User: The target is bacterial S-ribosylhomocysteine lyase.

Target sequence: MEKIASFQVNHKKLNRGIYVSRFDEINGNYITTFDVRMKLPNREPVINIAELHTIEHLGATFLRNHPTKKDDIIYFGPMGCRTGFYLILKGKLESKDIVELMKEMFNFIK

Starting minibinder sequence: NVLREFFNSEEDQQALVWLAENGWAKAEEALRSGEGSELARLAAALLRSPKMQRFQRYLDEHHF

In silico complex, binder last:
């Protein structure tokens, strides 16, 4: 059984890491759902609503226009707990595969 | 599988397959332009639907 990988990032840009939440398969297409965790649940203040909307809007803009990944993006949206975002991608992927994508996205948002 | 519980019609499954093959950006362009196929527009609509909201709630309950 393969362990879900996580990584340490600069806490100014990405808090707590990127986790594979689940794999799904439909008609021969694999889909990976990631948790992009920015705040620790129950230990940190959640992302405020204005910041959440900014990240959602600018993040979506970045992802839809990404030069190599845009056609692999299926969904990007906030967690109900406001501590992070879900990212759904085509393929059977690991957290390592999207580290640079997430760094690029958050740099775009700044 | 869990996707079938939330996206349970043949139309929904076809739209989800379309998304896996083409991506969100093409679905949004089809919706915005009005020039995309019906399936592309249905795929964009699926992502904005109550069904997607219910799936997101499921993810909220099962994320670590």
């Amino acid at each position: 059984m393969e362990k879900i990988a996580s990584f340490q990032v600069n806490h100014k840009k990405l808090n707590r890491g990127i986790y594979v939440s689940r794999f799904d398969e439909i008609n021969g297409n694999y889909i990976t759902t990631f948790d992009v965790r920015m705040k620790l649940p129950n230990r940190e203040p959640v992302i405020n609503i204005a910041e959440l909307h900014t990240i959602e809007h600018l993040g979506a803009t970045f992802l839809r226009n990404h030069p190599t990944k845009k056609d692999d993006i299926i969904y990007f949206g906030p967690m109900g707990c406001r501590t992070g975002f879900y990212l759904i991608l085509k393929g059977k992927l690991e957290s390592k595969d999207i580290v640079e994508l997430m760094k690029e996205m958050f740099n775009f948002i700044k | 599988n869990v996707l079938r519980e939330f996206f349970n019609s043949e139309e929904d499954q076809q739209a989800l397959v379309w998304l896996a093959e083409n991506g969100w950006a093409k679905a949004e362009e089809a919706l915005r332009s009005g020039e995309g196929s019906e399936l592309a527009r249905l795929a964009a609509a699926l992502l904005r639907s109550p069904k997607m909201q219910r799936f997101q709630r499921y993810l909220d309950e099962h994320h670590f």

Model: The structures and binding effects here are all model predictions, so experiments could show something different.

User: Explain what D60A does to the binding of the binder.

Model: It is predicted to impair binding severely. D60, in the binder's fifth helix, hydrogen bonds to the backbone of target G80, and both rests against and hydrogen bonds to target Y86. With alanine, the binder has no reliable placement on the target. A methyl group cannot replace the carboxylate's hydrogen bonds, which probably anchor this helix.

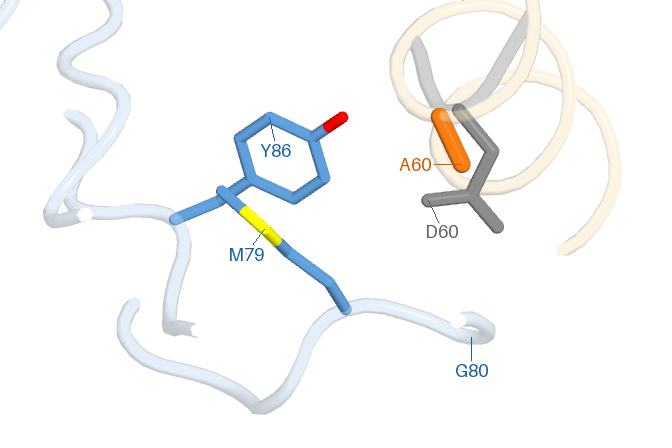
D60A beside target M79, G80 and Y86, with the old side chain gray, the new one orange and target residues blue. These views use one predicted model apiece and draw its polar contacts as dashes; some don't hold up in repeat predictions, and the text doesn't count them.

User: Real talk, is E21F bad news for binding?

Model: Yes, predicted binding suffers. E21, in the binder's second helix, only grazes target N29 and K90. Phenylalanine settles against N29, and the binder's first helix gains contacts, but binder A20, E28 and L47 lose theirs with target N29, R64 and Y75, respectively. The ring may win its place by disturbing the fit elsewhere.

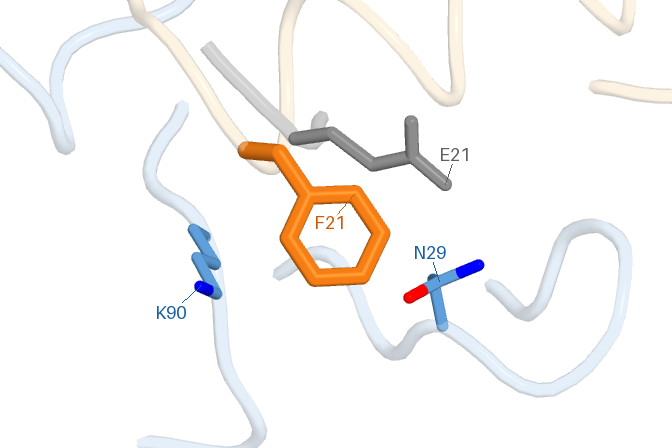
E21F with target N29 and K90.

User: What's the likely effect of L59I?

Model: Likely a large loss in predicted binding. Binder L59, in the fifth helix, nestles among target R22, T33 and Y86, and its backbone hydrogen bonds to Y86. The variant yields no trustworthy complex. Isoleucine is similarly hydrophobic but branches closer to the backbone, which suggests that shape matters here.

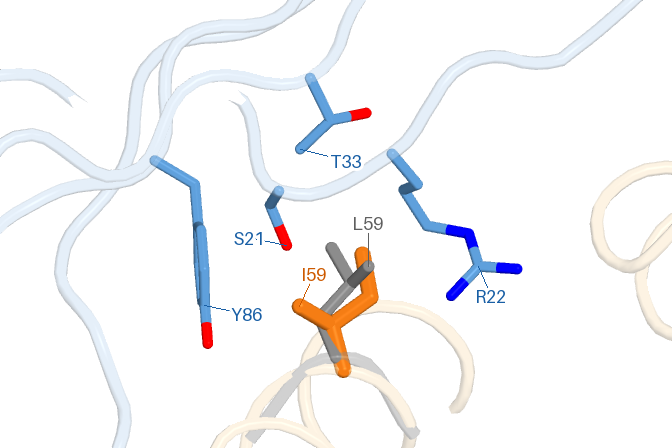
L59I among target S21, R22, T33 and Y86.

User: Pick the right word for the V2E+V17I+L59E variant's binding: stronger or weaker?

Model: Weaker, by a wide predicted margin. In the baseline, V2 in the binder's first helix touches target R22, and V17 in the second touches target I26 and N27. The variant cannot be placed with confidence. A charge in the snug site of binder L59 is a plausible cause, though the other changes may contribute.

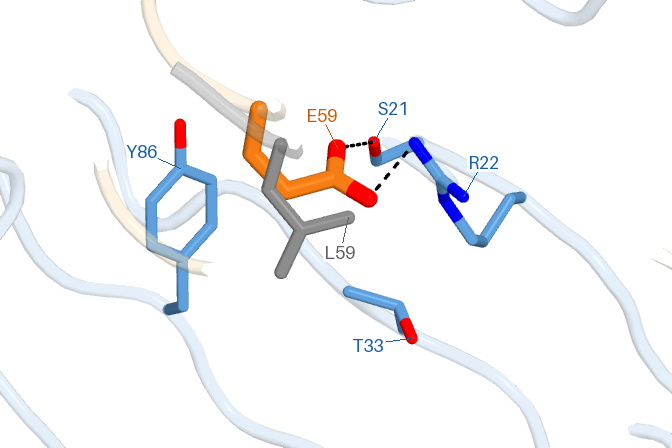
L59E with target S21, R22, T33 and Y86.

User: Would swapping the baseline for Q13E+Y58I improve our hit against the target?

Model: No, it is a major predicted setback. Q13, in the binder's second helix, only brushes target I26, as Y58 in the fifth does target R22. Yet no dependable bound arrangement emerges for the variant. Such faint contacts don't explain the loss.

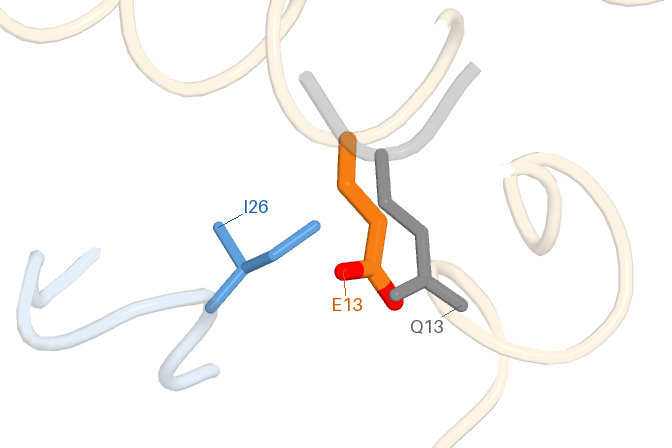
Q13E next to target I26.

User: What's the verdict on E28S+L47A?

Model: Unfavourable, with weaker predicted binding. E28, in the binder's third helix, lies against target R64, and L47, in the fourth, against target Y75. The shorter replacements hardly reach those partners, and binder W24 also loses R64. New contacts, including a backbone hydrogen bond between binder G23 and target D71, apparently fail to compensate.

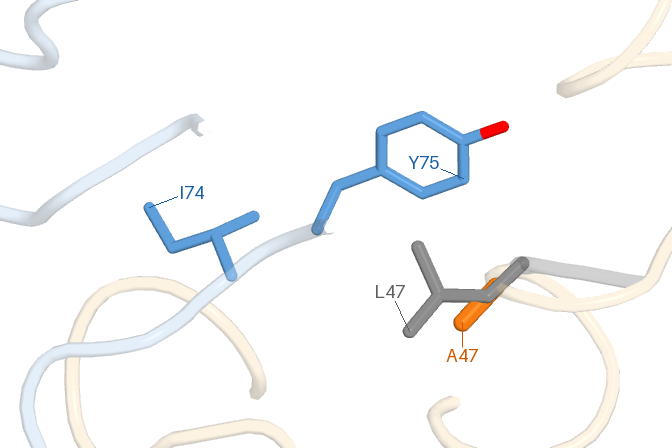
L47A beside target I74 and Y75.

User: Explain what A20V does to binding.

Model: It enhances predicted binding, and this variant becomes the baseline. In the binder's second helix, valine keeps alanine's contacts with target N29 and I31. Binder L19 now meets target I74 and binder F64 meets target L14, while binder L47 eases off target Y75. A little more hydrophobic bulk probably seats this helix better on the target's strands.

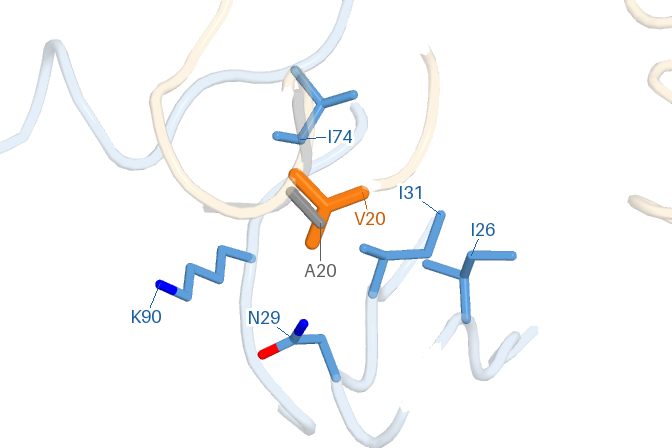
A20V among target I26, N29, I31, I74 and K90.

User: Real talk, is W24F bad news for binding?

Model: No, the prediction is neutral news, and the baseline keeps W24. This residue in the binder's third helix lies against target A60, R64, I73, I74 and F76. Phenylalanine trades F76 for target L63 and preserves the backbone hydrogen bond with I73, though binder E28 loses R64. Either ring seems able to cover this largely hydrophobic patch.

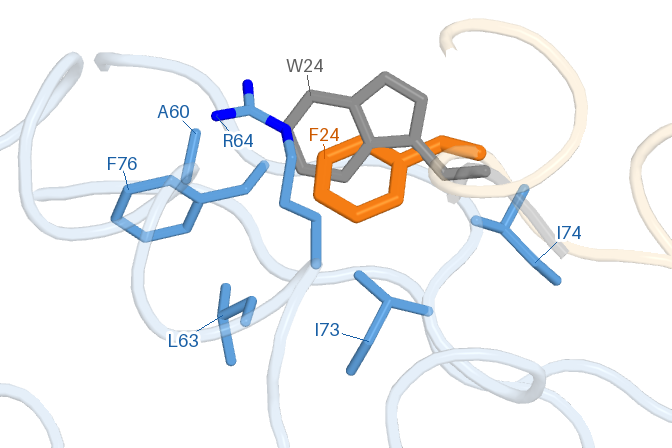
W24F with target A60, L63, R64, I73, I74 and F76.

User: What's the likely effect of A25Y+K26E?

Model: Likely a steep loss in modelled binding. Both changes are in the binder's third helix. K26 forms a salt bridge with target D71, whereas glutamate sets like charges side by side. A25 touches target R64, while tyrosine also spreads onto target A60, L63 and I73, and binder W24 loses A60 and R64. Repulsion and crowding could both contribute.

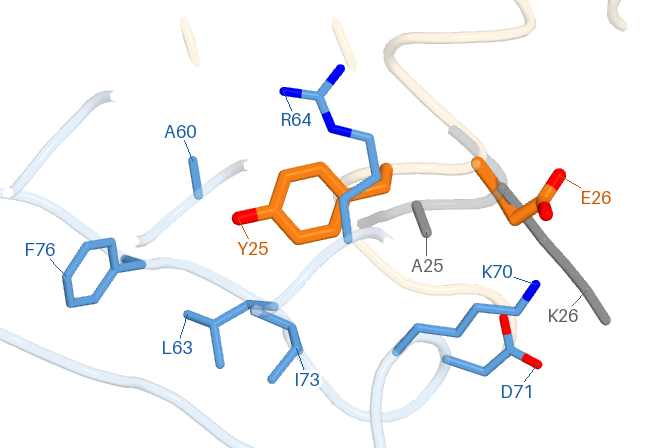
A25Y+K26E near target A60, L63, R64, D71 and I73.

User: Pick the right word for binding with E21Q+Y58T: stronger or weaker?

Model: Much weaker, the prediction says. Binder position 21 still skims target N29 and K90 but no longer N27, and threonine at binder position 58 gives up tyrosine's light touch on target R22. The backbone of binder F64 loses its hydrogen bonds to target D35 and R37. A loosened tail may matter, but neither change can be singled out.

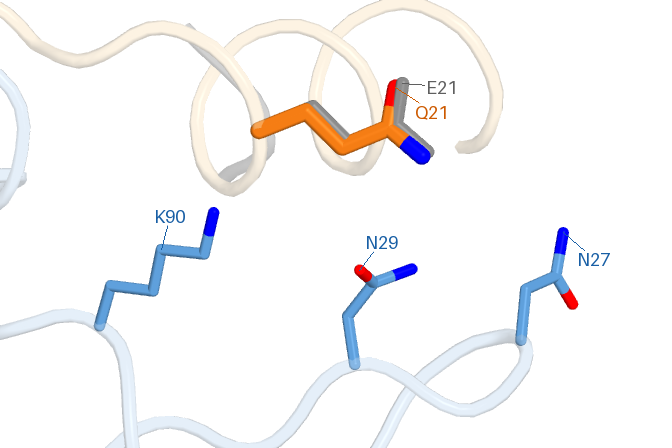
E21Q beside target N27, N29 and K90.

User: Would swapping the baseline for V2I+Q53R+Q56R improve our hit?

Model: Yes, it is a predicted improvement, and these changes join A20V in the baseline. In the binder's fifth helix, R56 keeps glutamine's hydrogen bond to target Y75 and contact with target Y86, but drops the bond to target P78's backbone. Binder position 53 has no stable partner before or after, and binder I2 touches target R22 more lightly than valine does. In the tail, binder H63 gains target D35 while binder F64 loses target L14. These contacts leave the gain unexplained.

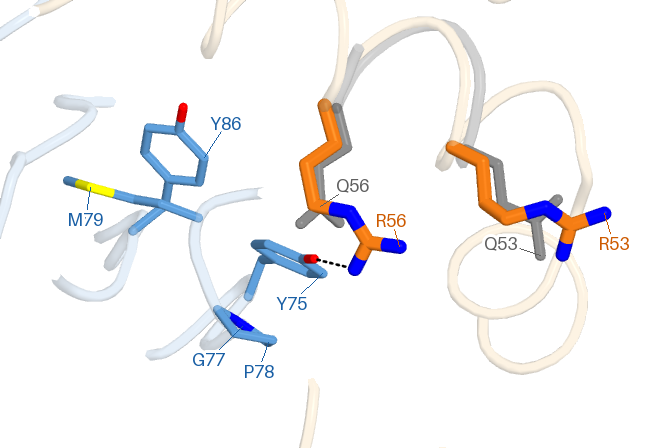
Q53R+Q56R with target Y75, P78 and Y86.

User: What's the verdict on L47G?

Model: Unfavourable: computed binding weakens. In the current baseline, binder L47 again leans on target Y75, which glycine scarcely reaches. Binder V20 also loses target I74, and binder E28 loses a salt bridge with target R64. Removing the side chain probably costs hydrophobic contact, and glycine may loosen the fourth helix too.

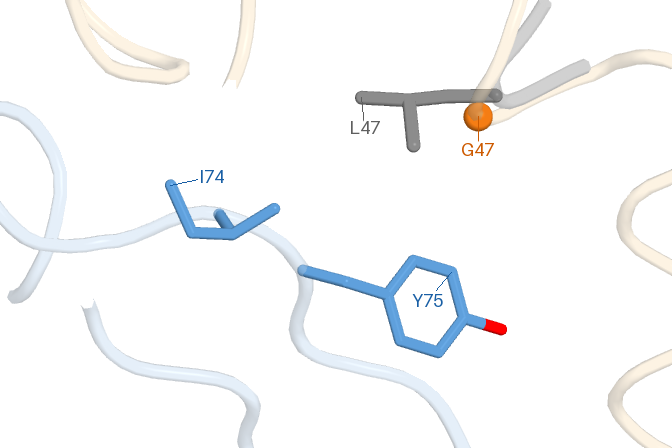
L47G next to target I74 and Y75.

User: Explain what L3I+V20R+N22K does to binding.

Model: It impairs predicted binding. In the binder's first helix, I3 keeps target D24 but loses target I26. Binder R20 retains valine's partners, adding target K90 and a hydrogen bond to target Y30's backbone, while binder position 22 remains at the fringe of target D71. Elsewhere, binder E28 loses its salt bridge and binder H63 leaves target D35. Positive charge near K90 might be unwelcome, but this trial doesn't isolate it.

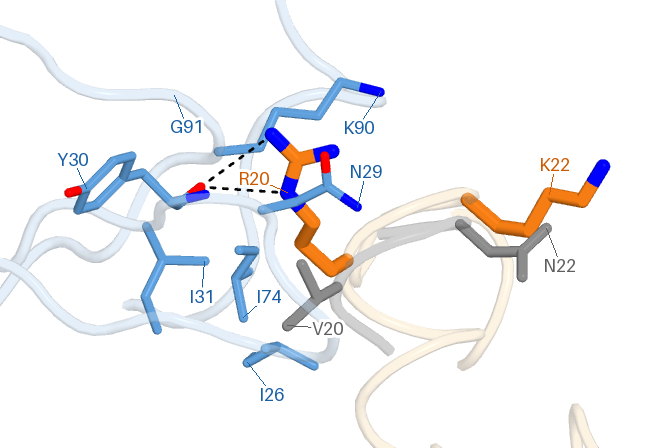
V20R+N22K with target I26, N29, Y30, I31, I74 and K90.

User: Real talk, is V20L+E21A+W24Y bad news for binding?

Model: Yes, modelled binding suffers badly. Binder L20 keeps target N29 but leaves target I26, I31 and I74 for K90. Binder A21 cannot make the hydrogen bond that E21 now forms with target N27, and binder Y24 lacks tryptophan's contacts with target A60 and R64. Leucine may be too long for valine's site, or tyrosine's hydroxyl may suit its patch poorly; their effects cannot be separated here.

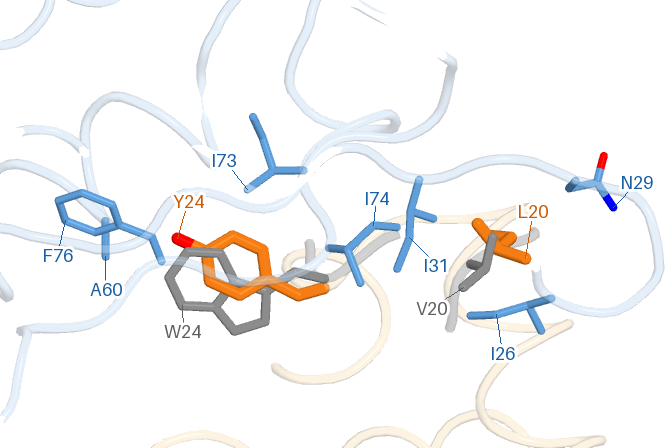
V20L+W24Y among target I26, N29, I31, A60, I73, I74 and F76.

User: What's the likely effect of L3H+F55Y?

Model: Likely a gain in predicted binding, so both changes enter the baseline. Binder H3 stays on target I26 and releases target D24. In the binder's fifth helix, F55 brushes target I88, whereas Y55 brushes target R22 and D24. Binder Y58 gains a hydrogen bond to R22 and binder F64 regains target L14, though binder N1 and H63 lose contacts with target E25 and D35. More polar side chains may suit this charged area, but neither change earns the credit alone.

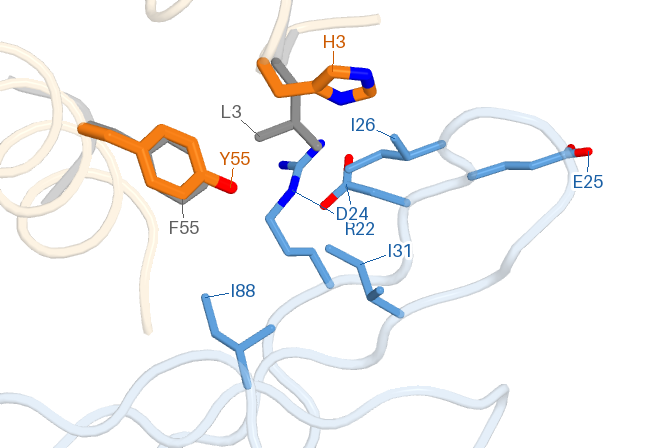
L3H+F55Y near target R22, D24, I26 and I88.

User: Pick the right word for binding with H3L+W24L+R54K: stronger or weaker?

Model: Weaker, as modelled. Binder L24 holds target I73 and I74 but loses target A60, R64 and F76. Binder L3 recovers target D24, binder position 54 still has no lasting partner, and binder Y58 loses its hydrogen bond to target R22. Leucine probably covers too little of the patch that tryptophan fills, although undoing L3H may also count.

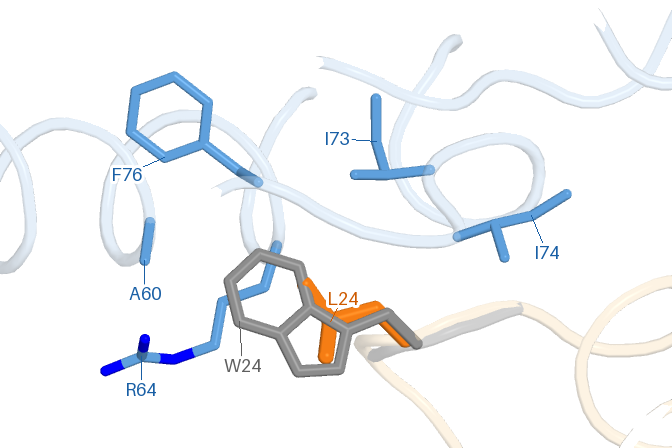
W24L with target A60, R64, I73, I74 and F76.

User: Which design comes out best overall?

Model: The one carrying V2I+L3H+A20V+Q53R+F55Y+Q56R. It is predicted to bind far better than the starting design, with a confidently modelled interface.

Final sequence: NIHREFFNSEEDQQALVWLVENGWAKAEEALRSGEGSELARLAAALLRSPKMRRYRRYLDEHHF

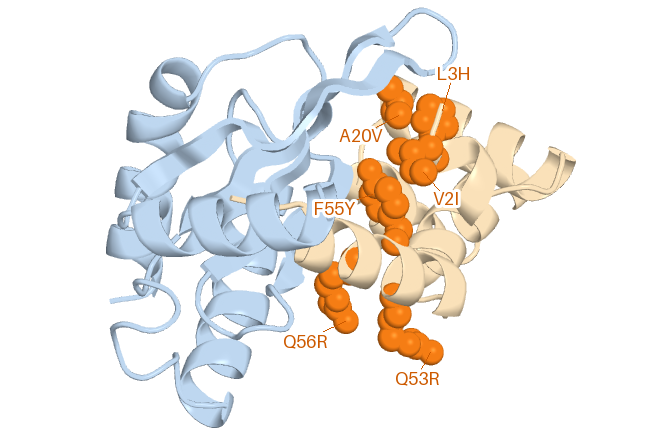
The whole final complex, with the target pale blue, the binder pale orange and side chains that differ from the start as orange spheres.

User: What does this target want from a binder?

Model: Around target Y86, the predictions favor leucine at binder position 59 and a hydrogen-bonding aspartate at 60; L59I and D60A each carry a heavy cost. Nearby, binder R56, Y58 and H63 hydrogen bond to target Y75, R22 and R37, respectively.

They also favor a compact valine at binder position 20, against target I26, I31 and I74, and tryptophan or phenylalanine at 24, over target A60 and I73. Binder L47 supplies hydrophobic bulk against target Y75, while binder K26 and E28 offer opposite charges to target D71 and R64.

The predictions argue against glycine at binder position 47 and phenylalanine at 21. With less certainty, because the changes come in combination, they discourage negative charge at binder positions 26 and 59, long side chains at 20, bulk at 25, leucine or tyrosine at 24, and removing the tyrosine at 58.